# Substitutions in a minibinder against a Uma2 family endonuclease

## The target and its binding site

The target was a Uma2 family endonuclease from Streptomyces kanamyceticus, possibly a single domain of the full protein. Its binding site consisted of an exposed β-strand and the loops around it.

Target sequence: MTAQRQVHRQITHDIADQLRLKYPEKSPTSDRHIDFPGYMNTFVPDVVAVREGKAPAPNGRWRYADIDLVVEVPCDSTAHYDYGPKLHAYATAEVPLYFIADPTSAKCHLFSHPKDGDYRRRLTVAFGLDVDLAAAPIGLVLKTEDFPRD

Starting sequence of the 93-residue minibinder: NRNERFYRFRVVVDEDDDDEDNIVEVFIKVFIEGGELFVIVVIYAPPGPKVNKEANRIARRIVRAAEKADEEVEITIPIPKTKADFERAVRRV

Predicted starting complex, target first:
Amino acid sequence: MTAQRQVHRQITHDIADQLRLKYPEKSPTSDRHIDFPGYMNTFVPDVVAVREGKAPAPNGRWRYADIDLVVEVPCDSTAHYDYGPKLHAYATAEVPLYFIADPTSAKCHLFSHPKDGDYRRRLTVAFGLDVDLAAAPIGLVLKTEDFPRD
Amino acid sequence: NRNERFYRFRVVVDEDDDDEDNIVEVFIKVFIEGGELFVIVVIYAPPGPKVNKEANRIARRIVRAAEKADEEVEITIPIPKTKADFERAVRRV
């Protein structure tokens, strides 16, 4: 297992564990394909927080309208998708919060206020600073001090 | 005209201990570009749980204030690891 893959997994699990305290069932998982609006925009995000009381569609996939938060932890070779096509797909789907934890730069990016296929607000903070997700219905302050970095 | 504002200040975390290890240093640049509000907050805190907690408190307050001020905002908060890196970052903004 590469060091980058270990870092990716550790950050992903850390975020999922923190979200699980607020969304104990069905929410912080990356095991399902989600069909986002647009042509060929089916993704499996690294972490997803699904709105309380929602169930997957009959085909086993989450409905994009029920998602409160998408999280991506980029790998070097695919990072451009997280900052480009995926970001625009999530904004078009009106996902309220999109969070990127980028271990290469040791920075977090929180995108909010989706409108017209983009996010109107962007917060960029170094690993080690808290990220306040309370502006959306999640009600969690995310701790990043233990995120590994290169 | 003048779309830029700068602020610089220091916060003493423990009034009974004014050692440099108990001081958080903050620099803020605020500007408007293309109709969007930009806020850059450079925070240096030496290692330690009290100063880290204060740095987080400061960062959260500034983020809330900036988001209250404008619907379209980009906020960037670098955390230099050393005082020298802080001074370098301040000179570059």
């Amino acid at each position: 297992m590469t060091a980058q893959r270990q870092v990716h997994r550790q950050i992903t699990h850390d975020i999922a564990d923190q979200l699980r305290l607020k969304y104990p069932e069905k929410s912080p998982t990356s095991d399902r394909h989600i069909d986002f609006p647009g042509y060929m925009n089916t993704f499996v995000p690294d972490v997803v927080a699904v709105r309380e009381g929602k169930a997957p569609a009959p085909n086993g996939r989450w409905r994009y309208a029920d998602i409160d938060l998408v999280v991506e932890v980029p790998c070097d070779s695919t990072a451009h998708y997280d900052y480009g096509p995926k970001l625009h797909a999530y904004a078009t789907a009106e996902v309220p919060l999109y969070f990127i934890a980028d271990p290469t730069s040791a920075k977090c990016h929180l995108f909010s206020h989706p409108k017209d296929g983009d996010y109107r607000r962007r917060l960029t903070v170094a690993f080690g600073l808290d990220v306040d997700l309370a502006a959306a219905p999640i009600g969690l302050v995310l701790k990043t001090e233990d995120f590994p970095r290169d | 005209n003048r779309n830029e504002r700068f602020y610089r200040f220091r916060v003493v975390v423990d009034e009974d201990d004014d050692d440099e290890d108990n001081i958080v240093e903050v620099f803020i640049k605020v500007f408007i570009e293309g109709g969007e509000l930009f806020v850059i907050v450079v925070i240096y805190a030496p290692p330690g749980p009290k100063v880290n907690k204060e740095a987080n408190r400061i960062a959260r307050r500034i983020v809330r204030a900036a988001e209250k001020a404008d619907e379209e905002v980009e906020i960037t908060i670098p955390i230099p690891k050393t005082k020298a890196d802080f001074e370098r970052a301040v000179r570059r903004v």

All structures and binding effects described here were computed rather than measured, and they may be mistaken.

The target strand ran from a basic stretch, Arg120 to Arg122, into a less polar one, Leu123 to Ala126, followed by a loop bearing Leu129, Asp130 and Asp132. In the starting design, the binder's fourth strand paired with it through backbone hydrogen bonds from Val73, Ile75 and Ile77. The binder's first helix lay alongside, presenting Asn56, Arg60, Val63, Arg64 and Glu67 to the target. Each variant was made from, and compared with, the best design up to that point, called the parent.

## The helix and the paired strand

The E67D, E74M variant was predicted to be a much weaker binder than the parent. Glu67, in the binder's helix, had rested against target Arg121 and hydrogen-bonded to it through the backbone, whereas the shorter Asp67 formed a salt bridge with it instead. On the binder's strand, Met74 lay against target Arg122 as the glutamate had. Elsewhere, binder Val73 lost its backbone hydrogen bond to target Arg120, and binder Ile79 lost contact with target Ala126. The new salt bridge may have come at the expense of strand pairing, although the effects of the two substitutions could not be separated.

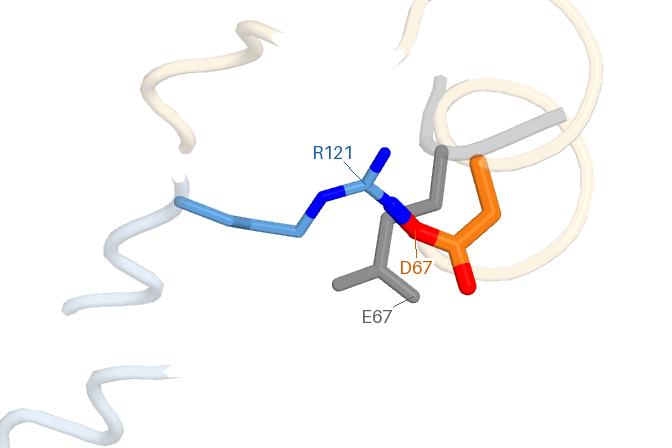
The E67D substitution beside target Arg121, with the old side chain in gray, the new one in orange and the target residue in blue. Throughout, dashed lines are the polar contacts of just the one model drawn; the text follows the consensus of the predictions, so the two can differ.

For binding to the target, N56R was predicted to be strongly detrimental. Asn56, in the binder's helix, had fitted against target Leu129 and Asp130 and formed a hydrogen bond to the Asp130 backbone. With arginine there, the binder could not be placed reliably on the target. A positive charge might seem suited to the neighboring aspartate, but the long side chain probably could not reproduce the close approach of a small amide to the loop.

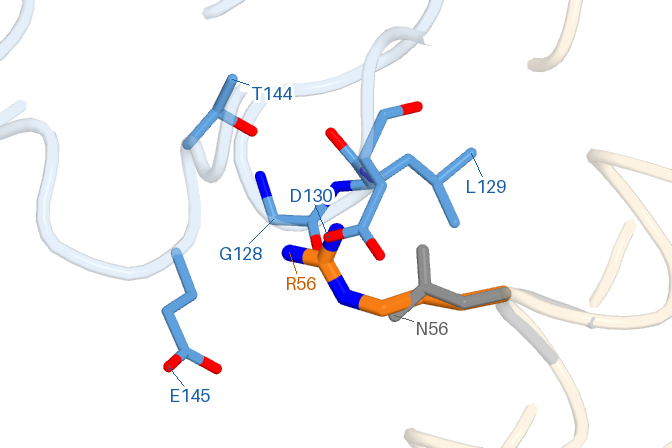
The N56R variant superimposed on the parent's pose, with target Gly128, Leu129, Asp130, Thr144 and Glu145.

P78A was a predicted gain for binding, and this variant became the parent. Position 78, at the end of the binder's fourth strand, made no persistent contact with the target as either proline or alanine. Binder Ile79 also ceased to touch target Ala126, so the contacts did not explain the improvement. Proline restricts the backbone and lacks an amide hydrogen, and its removal may have let the strand adopt a more favorable shape.

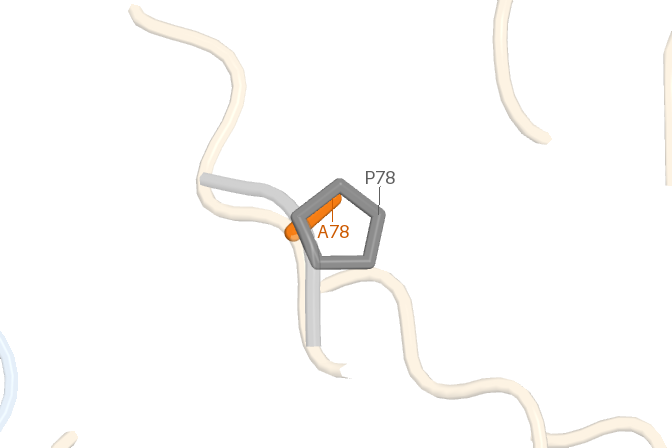
The P78A substitution, with no target residue near enough to be drawn.

With N56S and E71D together, predicted binding went down sharply, and no dependable arrangement of the complex emerged. In the parent, binder Asn56 had engaged the target loop at Leu129 and Asp130. Glu71, in the binder loop leading into the fourth strand, had formed salt bridges with target Arg120 and Arg121. Each substitution shortened a side chain and could have put a partner out of reach, but this variant alone did not show which mattered.

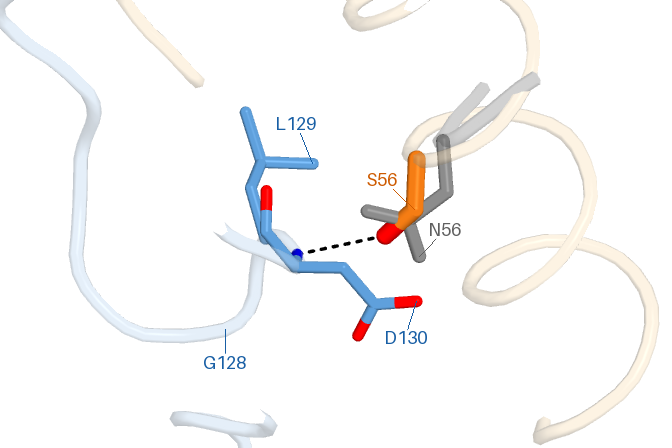
The N56S substitution beside target Gly128, Leu129 and Asp130.

## The helix end and connecting loop

The E71D variant was computed to bind about as well as the parent, which was retained. Binder Asp71 kept the salt bridge to target Arg121, but lost the one to Arg120 along with the hydrogen bond from its own backbone to Arg121. Those interactions appeared dispensable. By inference, N56S was the likelier cause of the preceding loss, suggesting that a shorter side chain served position 56 no better than a longer one.

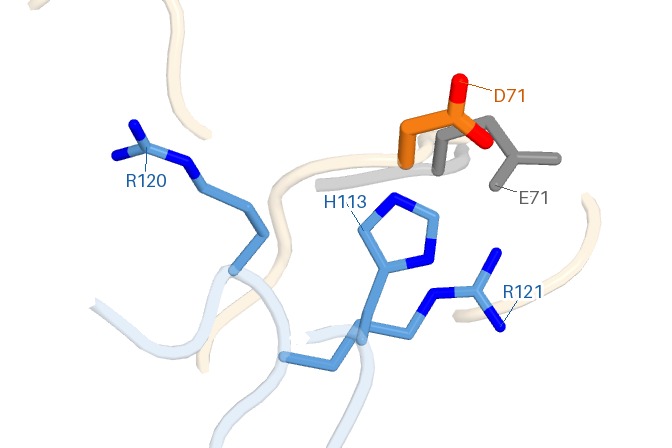
The E71D substitution with target His113, Arg120 and Arg121.

For modelled binding, the combination of E67Y and D70S was beneficial, and both were carried forward with P78A. Binder Tyr67 and Ser70 kept the hydrogen bonds from their backbones to target Arg121, and the tyrosine lay against that arginine as the glutamate had. Binder Glu71 gained contact with target His113 and gave up its backbone hydrogen bond to Arg121. An aromatic ring offers arginine a broad surface for stacking, which may have helped, though neither substitution was tested alone. Notably, the gain came despite the removal of two negative charges beside a basic patch.

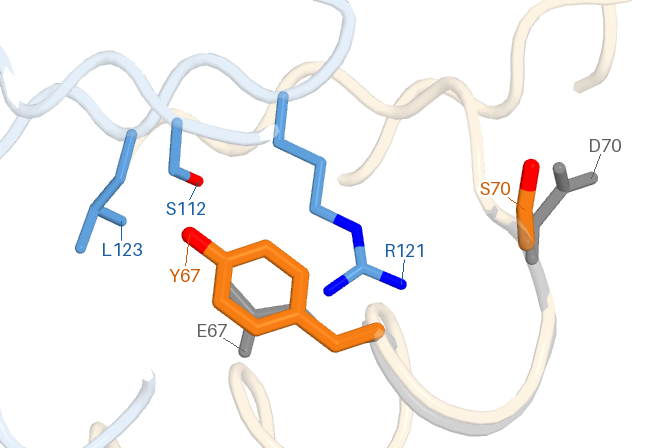
The E67Y and D70S substitutions with target Ser112, Arg121 and Leu123.

## The surface around target Leu123

V63Y combined with V73D was a large predicted loss for binding. Val63, in the binder's helix, had touched target Leu123, while binder Val73 had paired with the backbones of target Arg120 and Arg122 and leaned against Arg121. The variant had no well-defined position on the target. Tyrosine may have crowded the space between helix and target, and aspartate, a poor strand former, may have disturbed the pairing despite its complementary charge. Either or both could have been responsible.

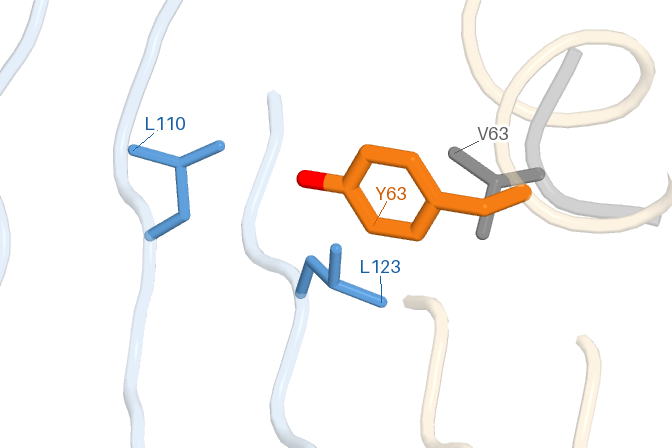
The V63Y substitution, with the variant overlaid on the parent's pose, near target Leu110 and Leu123.

With I75F, computed binding fell steeply. Like the isoleucine, binder Phe75 paired with the backbones of target Arg122 and Thr124 and contacted Leu123. Farther along the strand, however, binder Ile77 lost its backbone hydrogen bond to target Ala126. The bulkier ring probably shifted the strands out of close alignment, suggesting that shape mattered here as well as hydrophobicity.

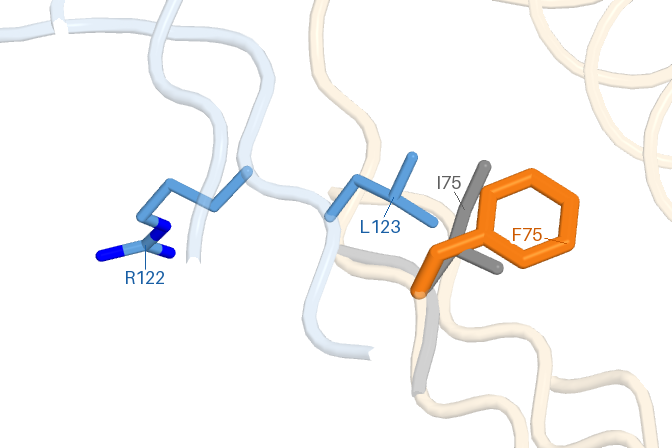
The I75F substitution beside target Arg122 and Leu123.

## The target's arginine patch

The E74I variant was essentially no different from the parent in predicted binding and was not kept. In this parent, binder Glu74 had both lain against target Arg122 and formed a salt bridge with it. Isoleucine preserved the contact without the charge, and the salt bridge from binder Glu72 to target Arg120 disappeared as well. Such ion pairs often contribute little when water competes for them. The tolerance of a hydrophobic residue here also hinted that E67D had been the more damaging partner of E74M, although the side chain and parent differed.

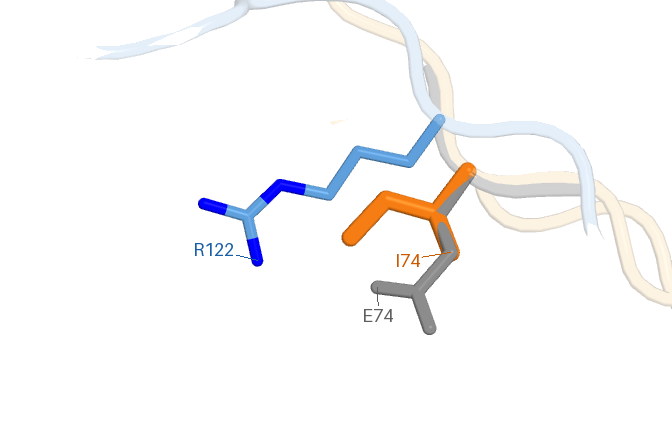
The E74I substitution next to target Arg122.

For binding to the target, E72D was predicted to be neutral, leaving the parent unchanged. On the binder's strand, Asp72 retained both the close contact and the salt bridge that glutamate had made with target Arg120. The flexible arginine could presumably accommodate either length of acidic side chain.

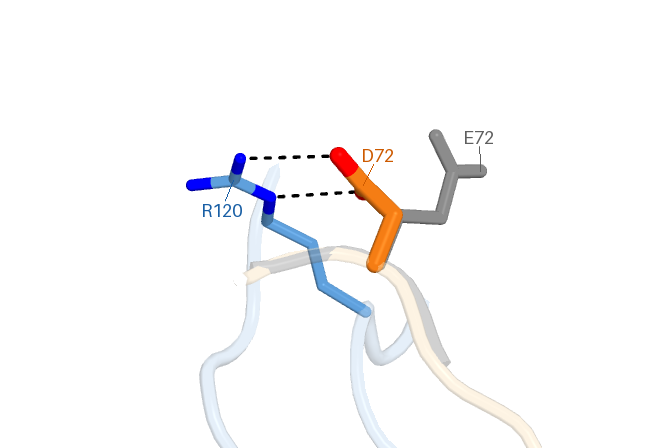
The E72D substitution next to target Arg120.

E71D, now made in the parent containing Tyr67 and Ser70, was binding-neutral in the prediction and was not adopted. Binder Asp71 stayed in contact with target His113 and added a salt bridge to Arg121, while binder Glu72 lost its bridge to target Arg120. These changes may have offset each other, or each may have been worth little.

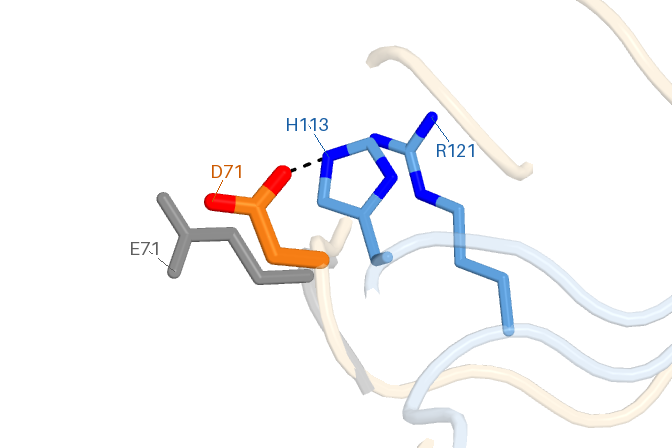
The E71D substitution with target His113 and Arg121.

## The strand pairing and surrounding loops

With N56H and I77N, expected binding dropped far below that of the parent. Binder His56 touched target Leu129 and Asp130, but hydrogen-bonded to the backbone of Gly128 in place of Asp130. Binder Asn77 kept its backbone pairing with target Thr124 and Ala126 and its contacts with Val125 and Leu129, yet no longer reached Leu123. Binder Glu71 also lost contact with target His113. Placing a polar amide among hydrophobic side chains was plausibly costly, but the earlier results at position 56 made the histidine a suspect too.

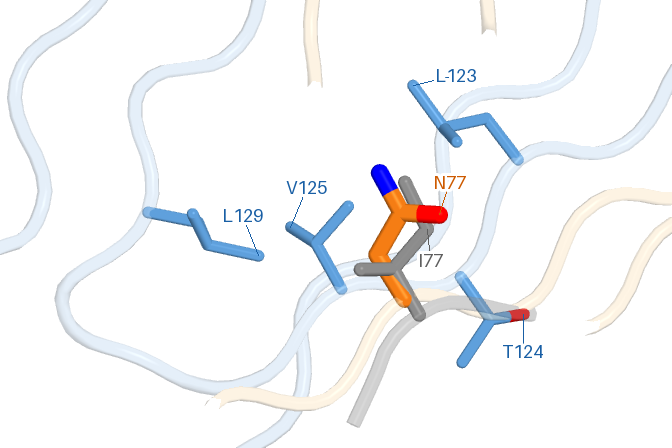
The I77N substitution among target Leu123, Thr124, Val125 and Leu129.

The E72L, T76W variant was predicted to bind much like the parent and was set aside. Binder Leu72 remained against target Arg120 without the salt bridge. Binder Trp76 kept the threonine's contact with target Thr124 and extended to Lys107. In the binder loop, Ser70 lost its backbone hydrogen bond to target Arg121, and Glu71 parted from target His113. These strand positions apparently had room for quite different side chains, although opposing effects could not be excluded.

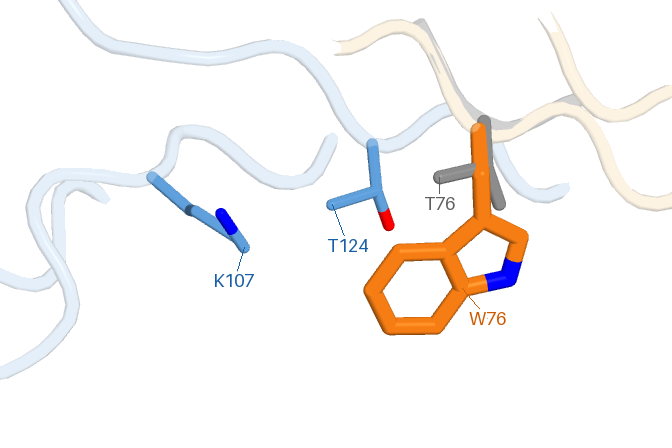
The T76W substitution with target Lys107 and Thr124.

For computed binding, V73T was neutral, and the parent was kept. Binder Thr73 preserved the backbone pairing with target Arg120 and Arg122 but lost the valine's contact with Arg121, and binder Glu71 no longer touched target His113. Threonine, like valine, is β-branched and favors strands, so supporting the backbone was probably the main role of this position.

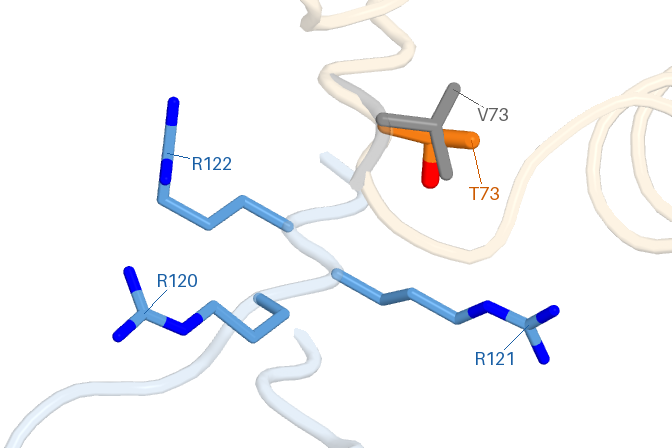
The V73T substitution alongside target Arg120, Arg121 and Arg122.

D21G was binding-neutral as modelled and was not carried forward. Position 21 lay in a binder loop and had no lasting contact with the target before or after the substitution. Binder Ile79 regained its contact with target Ala126, with no evident benefit.

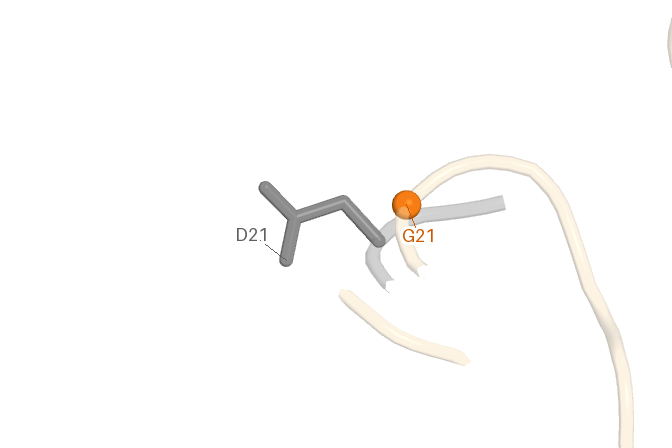
The D21G substitution, with no target residue close enough to appear.

## The whole interface

The best design carried E67Y, D70S and P78A. It was predicted to bind far better than the starting design, and its interface was modelled with confidence.

Final sequence: NRNERFYRFRVVVDEDDDDEDNIVEVFIKVFIEGGELFVIVVIYAPPGPKVNKEANRIARRIVRAAYKASEEVEITIAIPKTKADFERAVRRV

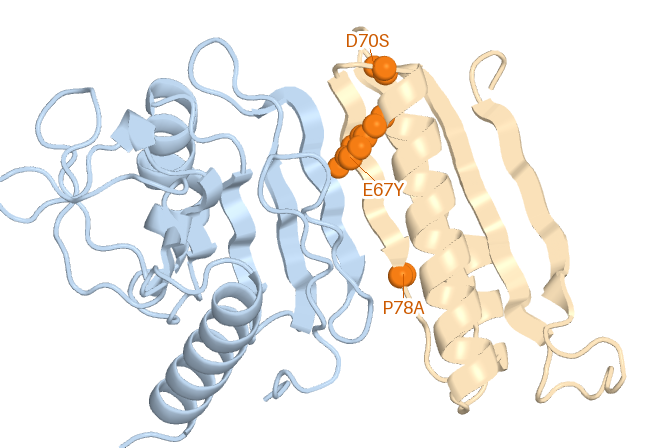
The final complex, with the target in pale blue, the binder in pale orange and the side chains that differ from the start as orange spheres.

The predictions favored a binder whose strand paired with the target backbone from Arg120 to Ala126, using β-branched residues at the pairing positions. Valine or threonine served at binder position 73, with isoleucines at 75 and 77 against the hydrophobic surface formed by target Leu123, Val125 and Leu129. In the binder's helix, they favored Asn56 at the backbone of target Asp130 and retained a compact valine at 63. They also preferred alanine to proline at binder position 78, and the pair Tyr67 and Ser70 to the original acidic residues near target Arg121.

Binder positions 71, 72, 74 and 76 tolerated change, and salt bridges to the target's arginines offered little predicted advantage. The predictions argued against replacing binder Asn56 or placing a bulky ring at 75. Less certainly, because the evidence came from paired substitutions, they also disfavored tyrosine at 63, aspartate at 67 or 73, and a polar side chain at 77.